The surface that this nanobody covered on its target, a STAS domain-containing protein from Novosphingobium, ran from the N-terminal strand through a loop and along an acidic helix. The structures and binding effects described here, however plausible, were all computed and never measured.

Target sequence: MTIPIGTIANLSTAPDIREAILDELKIHSSIEIDCSSVVEADLTFLQILAAARKFAQRESKSISIVPAADPAVAGLIERAGLAGPISAICENLCATGATEQ

Starting nanobody: QVQLQESGGGLVQAGGSLRLSCAASRSVSRIYTANWYRQPPGMQRELVATIVLLENIEYADSVKGRFTISRDRARNTVYLQMNSLKPEDTGVYYCNALIREEDRLEPEDYWGQGTQVTVSS

The two are predicted to dock like this:
């Protein structure tokens, strides 16, 4: 299941985004969050992604993210460790300065 | 199976207004993306407006400030309010939506059959 986010992922759009992610995680073992059109993202959106990823891990489910076309937004999501598989993304982000264990 | 039905088209003088509706034929779990397209006479279909979930909205430059896309969550209906209409807005307007039906795991794209909008000068 691929969930479209749209262009704005911030406090005003966050409740609908959270609801869609949680609804699909109830019935799917794997979801994809399509951030490809996102041009604005804030901490509220990153917190929703982080919470969803923790919920999915606890339920033995997976979340993947299609990266934003805007490099600044893609970098923000990537640096937060939220893009793609957790292990691969964490290693890529940490390779610039530190490795988490 | 879900079917989309457009309504609200017609003939209107330049400067006038119309409100298009696009209703799903039955209750659905969720509409993820809804779009309005138009096909002017003798031209290709073009995107007019997009709404993702409830509030992520984009418009074609040619309609910004004149058209408003919206949704009624309770009625599973998508609207296009068209104000300050111009002759160049003439065409067949189509609604398109990515919809997950209650008894399905994956959403699918659905198209309406279109509604004619004619703006006379």
């Amino acid at each position: 299941m691929t969930i479209p986010i749209g262009t704005i992922a911030n406090l005003s759009t966050a409740p609908d985004i959270r609801e869609a992610i949680l609804d699909e995680l109830k019935i799917h073992s794997s979801i994809e969050i399509d951030c490809s059109s996102v041009v604005e993202a804030d901490l509220t959106f990153l917190q929703i992604l982080a919470a969803a990823r923790k919920f999915a891990q606890r339920e033995s489910k997976s979340i993947s993210i299609v990266p934003a076309a805007d490099p600044a937004v893609a970098g923000l999501i990537e640096r937060a460790g939220l893009a793609g598989p957790i292990s691969a993304i964490c290693e890529n982000l940490c390779a610039t300065g530190a490795t988490e264990q | 199976q879900v079917q989309l039905q457009e309504s609200g088209g017609g003939l209107v003088q330049a400067g006038g207004s119309l409100r298009l509706s696009c209703a799903a034929s039955r209750s659905v779990s969720r509409i993820y993306t809804a779009n309005w397209y138009r096909q002017p006479p003798g031209m290709q279909r073009e995107l007019v407006a997009t709404i993702v979930l409830l509030e992520n909205i984009e418009y074609a430059d040619s309609v910004k400030g004149r058209f408003t896309i919206s949704r009624d969550r309770a009625r599973n209906t998508v609207y296009l309010q068209m104000n300050s209409l111009k002759p160049e807005d003439t065409g067949v307007y189509y609604c398109n939506a990515l919809i997950r039906e209650e008894d399905r795991l994956e959403p699918e794209d659905y198209w309406g059959q279109g509604t004619q909008v004619t703006v006379s000068s």

Residues are numbered sequentially along each chain, without an antibody numbering scheme. At the start, the binder's CDR1 lay across the strand and helix, CDR2 met the loop and the early part of the helix, and CDR3 reached the helix's far end and the target's N-terminus. Each step made one or two swaps in the running best and was compared with it.

The first step put arginine in place of Glu55 in CDR2, and computed binding went up. The glutamate had sat close to the target's Asp16, one negative charge beside another. Arginine formed a salt bridge with that aspartate and also hydrogen-bonded to it through the backbone. Turning repulsion into attraction probably explained the gain, and this design became the running best.

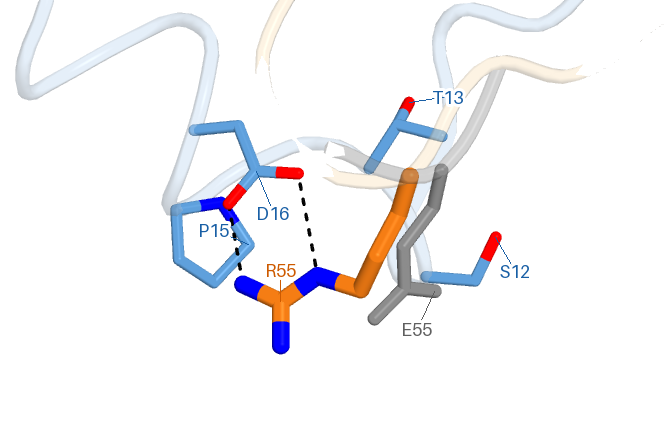
Arginine in place of Glu55 near the target's Ser12, Thr13 and Asp16, with the old side chain gray, the new one orange and target residues blue. These views use one predicted model apiece and draw its polar contacts as dashes; only those that persist from model to model count as bonds in the text.

Glutamate in place of Tyr32, in CDR1, brought a large predicted loss. The tyrosine had rested against the target's Met1, Pro4 and Glu24 and hydrogen-bonded to Glu24. The variant could not be placed reliably on the target. It had probably suffered both from losing the ring and from bringing an acid close to Glu24.

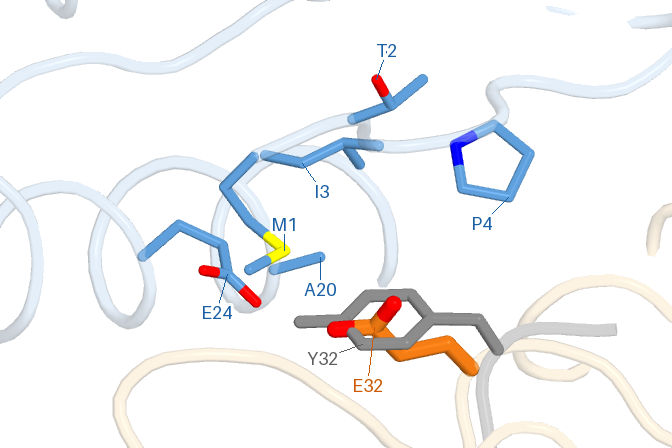
Glutamate in place of Tyr32, with the target's Met1, Pro4 and Glu24.

With tyrosine in place of both Arg30 in CDR1 and Pro107 in CDR3, computed binding fell sharply. In the running best, Arg30 bridged to the target's Glu19 and Asp23 and lay against Ala20, while Pro107 touched Met1. No dependable complex emerged. Lost charge pairing and a reshaped CDR3 were both possible causes.

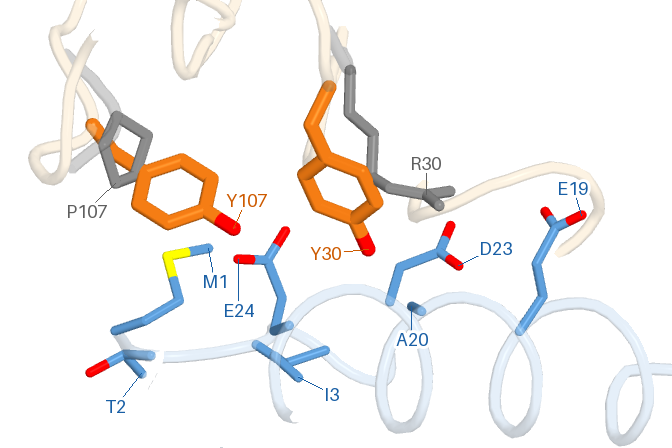
Tyrosines in place of Arg30 and Pro107, laid onto the earlier pose beside the target's Met1, Glu19 and Asp23.

Isoleucine in place of Asn56, in CDR2, also produced a large predicted loss. The asparagine had hydrogen-bonded to the target's backbone at Ile5, Thr7 and Ile8, while fitting against Gly6, Ile8 and Thr13. Isoleucine is similar in size, but its side chain cannot make hydrogen bonds. That may be why the variant's position on the target was uncertain.

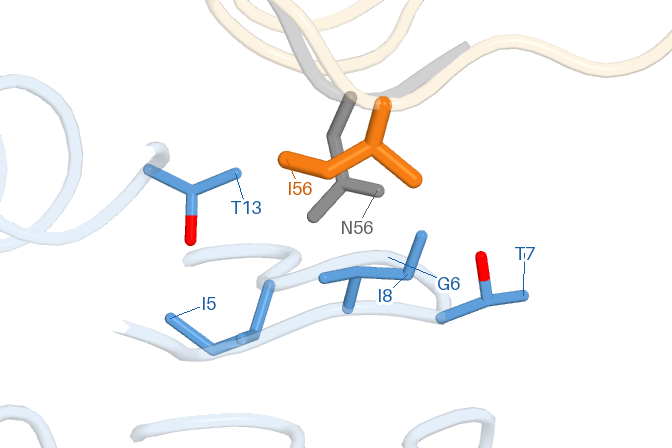
Isoleucine in place of Asn56, beside the target's loop from Ile5 to Ile8.

Computed binding dropped steeply with phenylalanine in place of Arg100 in CDR3. The arginine had formed a salt bridge with the target's Glu24, which an uncharged ring cannot do. The variant had no trustworthy binding arrangement, suggesting that this charge pair helped anchor the nanobody.

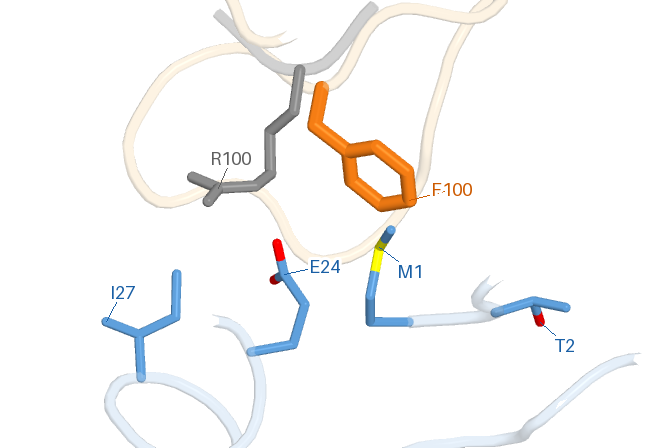
Phenylalanine in place of Arg100, laid onto the earlier pose near the target's Glu24 and Ile27.

Tyrosine in place of Arg55 gave a predicted loss. The salt bridge and backbone hydrogen bond to the target's Asp16 disappeared, and the ring only grazed Ser12 and Thr13. Simply keeping an acid out of this position therefore seemed to be less useful than supplying a positive charge.

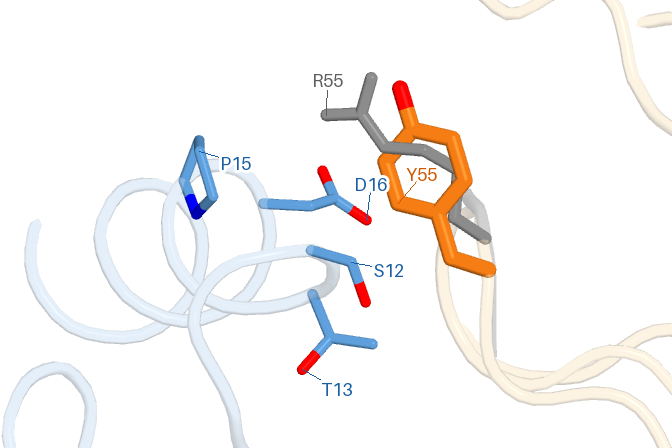
Tyrosine in place of Arg55, with the target's Ser12, Thr13 and Asp16.

The next step combined tryptophan in place of Tyr32 with alanine in place of Leu53 in CDR2, and computed binding went far down. Leu53 had covered the target's Asp16, Ile17 and Ala20, much of which alanine would be too short to reach. Tryptophan lacks the hydroxyl that tyrosine could offer Glu24. The complex was too uncertain to show which swap mattered more.

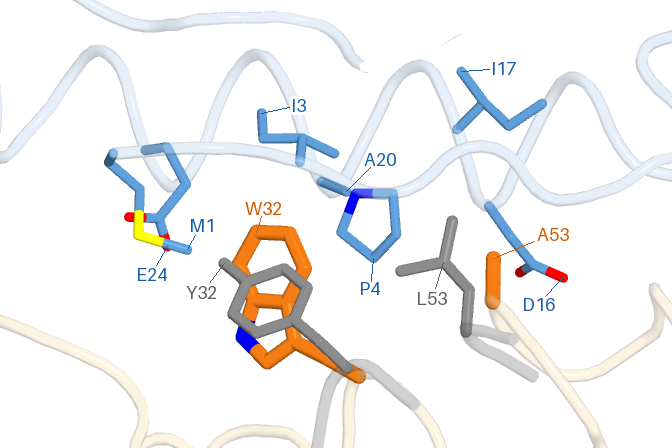
Tryptophan in place of Tyr32 and alanine in place of Leu53, with the target's Pro4, Asp16, Ile17 and Glu24.

A large predicted loss followed isoleucine in place of Leu53 together with aspartate in place of Glu106 in CDR3. Both swaps were conservative, and Glu106 had only brushed the target's Met1 and His28, yet the variant found no reliable placement. Isoleucine branches nearer the backbone and may have fitted the helix differently, but the contacts did not account for so large a drop.

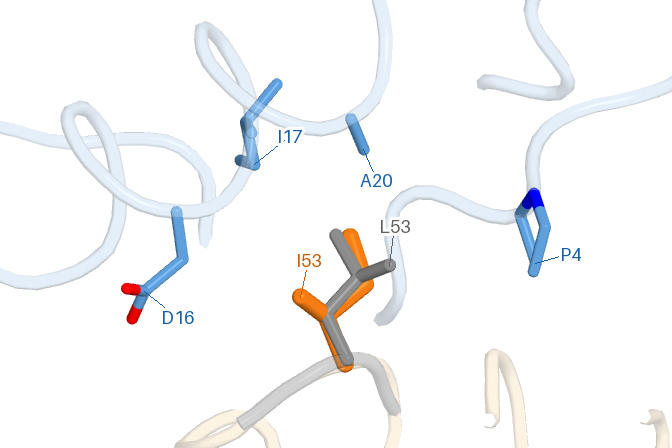
Isoleucine in place of Leu53, with the target's Asp16, Ile17 and Ala20.

Tyrosine in place of Arg100, paired with valine in place of Glu106, lowered computed binding greatly. Again the binder gave up the charge that paired with the target's Glu24, and again no convincing complex resulted. The earlier phenylalanine made position 100 the likelier cause, although valine might have contributed despite the glutamate's marginal contacts.

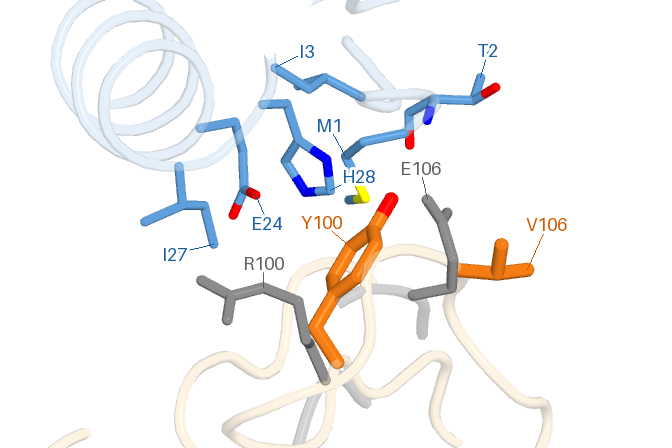
Tyrosine in place of Arg100 and valine in place of Glu106, laid onto the earlier pose near the target's Met1, Glu24 and His28.

Isoleucine in place of Thr33 in CDR1, with asparagine in place of Leu54 in CDR2, brought a predicted gain. Threonine had hardly reached the target's Pro4, whereas the larger, nonpolar isoleucine settled against its ring. Asparagine kept leucine's contact with the target's Asp16 and added a hydrogen bond. Each side chain seemed better matched to its partner, but neither was tested alone. Both were carried into the new running best.

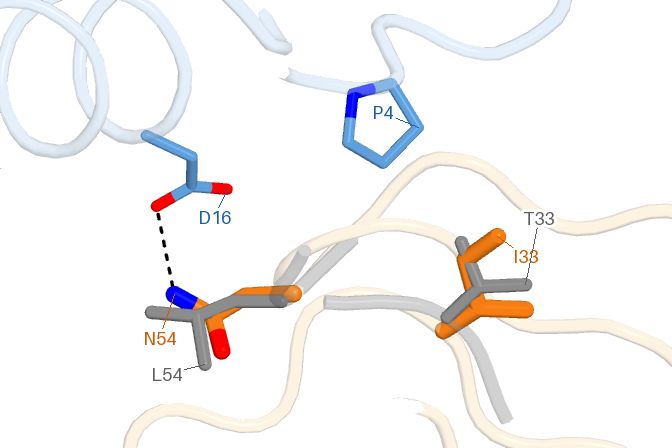
Isoleucine in place of Thr33 and asparagine in place of Leu54, with the target's Pro4 and Asp16.

Computed binding went down heavily with threonine in place of Arg30 and serine in place of Arg55. Threonine held no lasting contact, forfeiting the salt bridges to the target's Glu19 and Asp23 and the contact with Ala20. Serine hydrogen-bonded to Asp16, which Arg55 only skimmed in this model of the running best. The contacts pointed toward position 30, though removing two positive charges near an acidic helix may have mattered in itself.

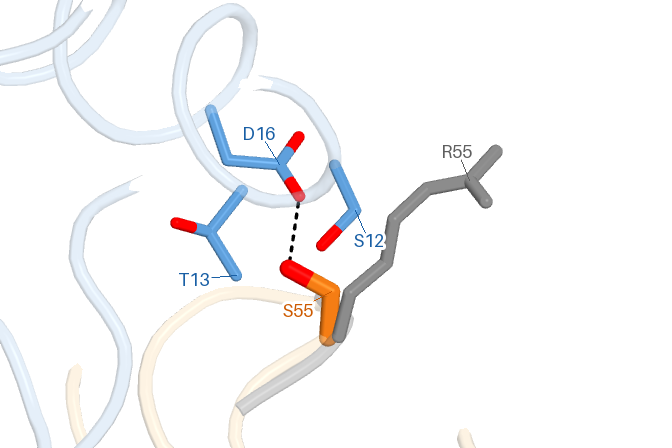
Serine in place of Arg55, with the target's Ser12, Thr13 and Asp16.

Asparagine in place of Glu58 in CDR2, together with glycine in place of Arg104 in CDR3, left computed binding essentially unchanged. Asparagine kept the hydrogen bond to the target's Thr7 but no longer lay snugly against it. Glycine lost a faint contact with Ile27, and the binder's Arg100 and Leu105 stopped packing against Glu24 and His28, respectively. Neither swap was kept.

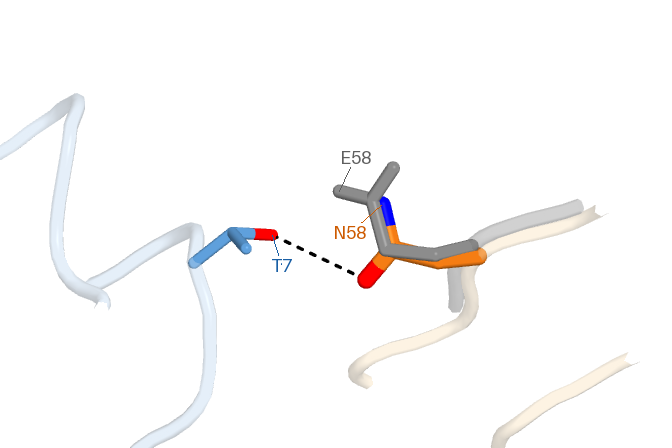
Asparagine in place of Glu58, beside the target's Thr7.

A predicted loss came from isoleucine in place of Leu53 combined with arginine in place of Leu105 in CDR3. Like leucine, isoleucine met the target's Asp16 and Ile17. Arg105 preserved the contacts with Ile27 and His28 and added hydrogen bonds to His28 and to the backbone of Ile27, while the binder's Arg100 also reached Ile27. These richer contacts did not explain the decline.

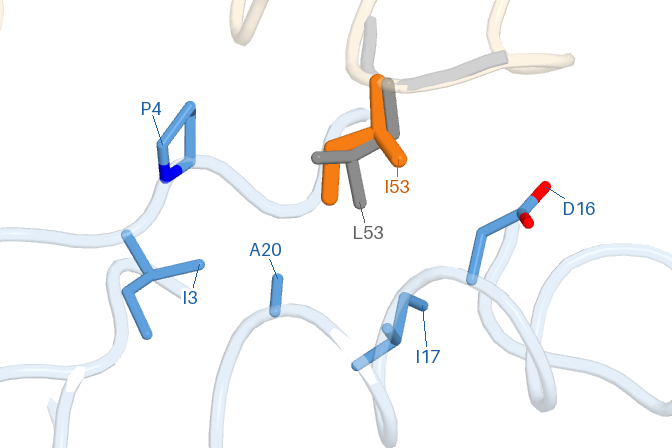
Isoleucine in place of Leu53, with the target's Pro4, Asp16 and Ile17.

Tryptophan in place of Tyr32 plus tyrosine in place of Asn56 sent computed binding steeply down. Tyr32 had hydrogen-bonded to the target's Glu24, and Asn56 to the loop from Ile5 to Ile8. With bulkier rings at both sites, the nanobody could not be positioned with confidence. Crowding or lost hydrogen bonds at either could have been responsible.

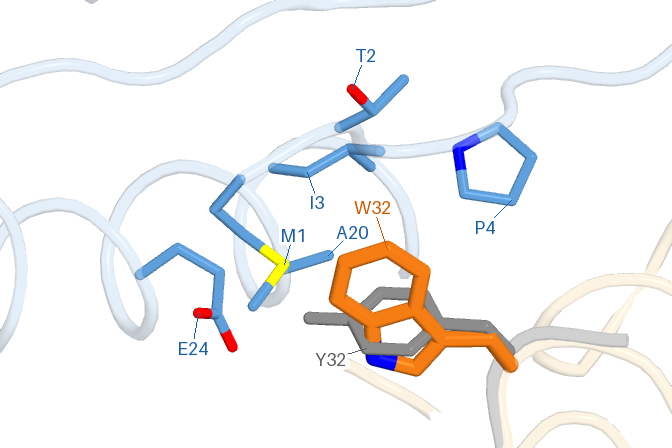
Tryptophan in place of Tyr32, with the target's Met1, Pro4 and Glu24.

On its own, asparagine in place of Glu58 made no appreciable difference to computed binding. As before, the hydrogen bond to the target's Thr7 survived and the packing against it did not. A neutral amide apparently served that uncharged partner as well as an acid did. The running best stayed as it was.

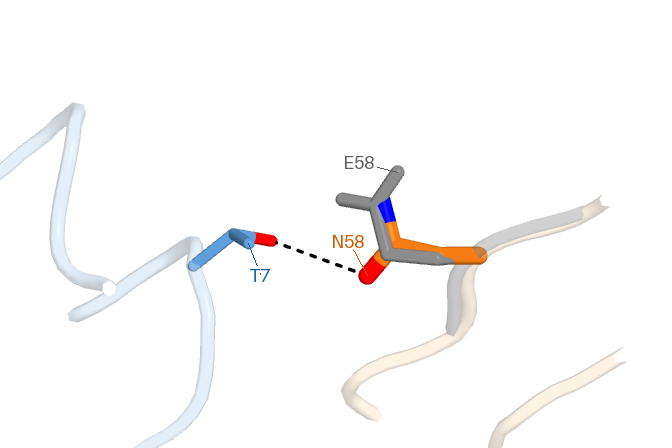
Asparagine in place of Glu58, with the target's Thr7.

Tryptophan in place of Tyr32, this time with isoleucine in place of Leu105, gave a large predicted loss. The bigger ring touched the target's Ile3 and Ala20 as well as Met1, Pro4 and Glu24, but made no hydrogen bond to Glu24. Isoleucine retained the backbone hydrogen bond to His28 while losing the packing against Ile27 and His28, and the binder's Arg100 no longer lay against Glu24. The wider reach evidently did not compensate, though the two swaps could not be separated.

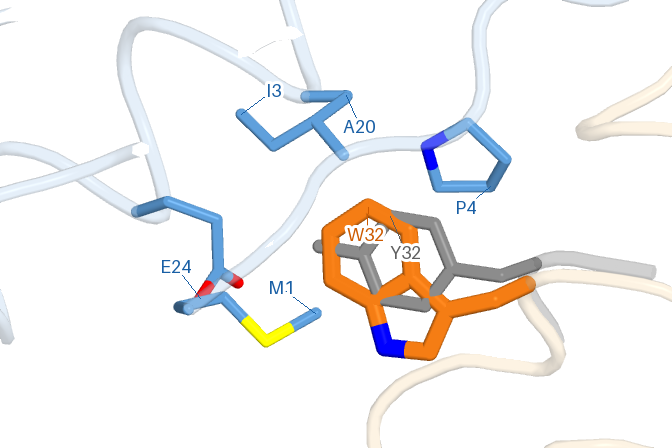
Tryptophan in place of Tyr32, among the target's Met1, Ile3, Pro4, Ala20 and Glu24.

Alanine in place of Ser29 in CDR1, together with asparagine in place of Glu58, raised computed binding. Neither serine nor alanine had a persistent contact with the target, and Asn58 again hydrogen-bonded to its Thr7. Because the asparagine alone had been neutral, the gain seemed to require the alanine, by itself or in combination. The contacts offered no reason for it. Both swaps joined the running best.

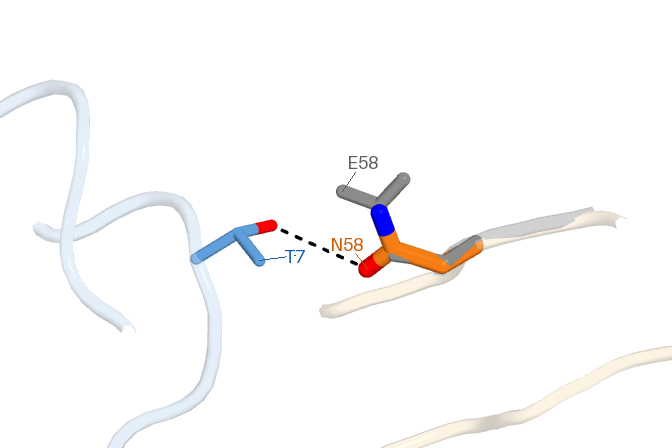
Asparagine in place of Glu58, next to the target's Thr7.

Serine in place of Arg55 and glutamine in place of Asn56 cut computed binding sharply. Serine reduced the salt bridge with the target's Asp16 to a hydrogen bond. Glutamine still bonded to the backbone of Ile5, Thr7 and Ile8, but rested on Gly6 and Thr13 instead of Gly6 and Ile8. The binder's Val52 lost Gly6 and its Asn58 lost the bond to Thr7, although Arg30 gained packing against Glu19. The longer amide may have displaced CDR2, compounding the loss of charge.

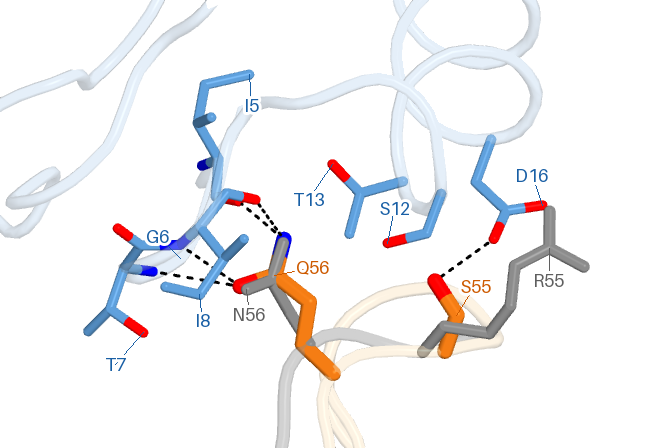
Serine in place of Arg55 and glutamine in place of Asn56, with the target's Ile5 to Ile8, Thr13 and Asp16.

Leucine in place of both Ile33 and Arg100 led to a large predicted loss. Ile33 had sat against the target's Pro4, and Arg100 had both lain along Glu24 and formed a salt bridge with it. The variant yielded no credible complex. This fitted the other uncharged replacements at position 100 and said little about leucine at 33.

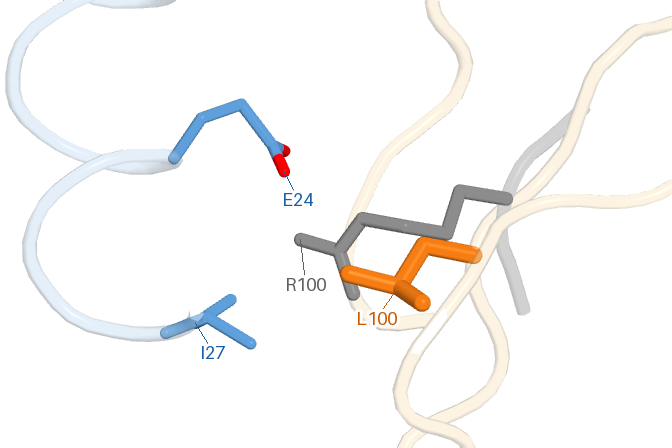
Leucine in place of Arg100, with the target's Glu24 and Ile27.

The best design overall carried Ala29, Ile33, Asn54, Arg55 and Asn58. Its computed binding was far above that of the starting nanobody, and its interface was predicted with confidence.

Final nanobody: QVQLQESGGGLVQAGGSLRLSCAASRSVARIYIANWYRQPPGMQRELVATIVLNRNINYADSVKGRFTISRDRARNTVYLQMNSLKPEDTGVYYCNALIREEDRLEPEDYWGQGTQVTVSS

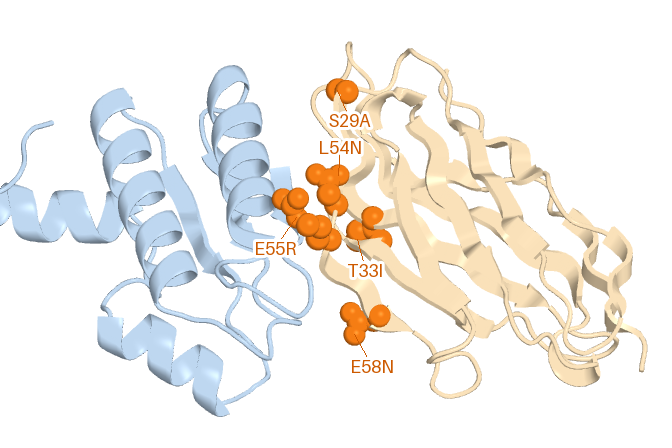
The final complex, with the target pale blue, the binder pale orange and the side chains that differ from the start as orange spheres.

The predictions favored positive charge along the target's acidic helix. In the final model, the binder's Arg55 paired with Asp16, Arg30 with Glu19 and Asp23, and Arg100 with Glu24. The framework's Arg73, never swapped, had shifted from Asp16 to Glu19. Single swaps supported arginine at 55 and 100, whereas the evidence at 30 came only from pairs.

Elsewhere the predictions favored a close fit of shape and hydrogen bonding. The binder's Tyr32 offered a ring to the target's Met1 and Pro4 and a hydrogen bond to Glu24, while the short amide of Asn56 read the loop backbone. Nonpolar contacts came from Ile33 and Val52 at the target's Pro4, Leu53 at Ile17, Leu105 at Ile27 and His28, and Pro107 at Met1. Asn54 gave the target's Asp16 a polar partner, and either an acid or an amide at 58 suited Thr7.

The changes to avoid, on these predictions, were acids at binder positions 32 and 55, uncharged replacements for the arginines at 30, 55 and 100, and a hydrophobic side chain at 56. Tryptophan at 32, longer residues at 56, and replacements for Leu53 or Leu105 also appeared only in designs with lower computed binding, though always alongside another swap.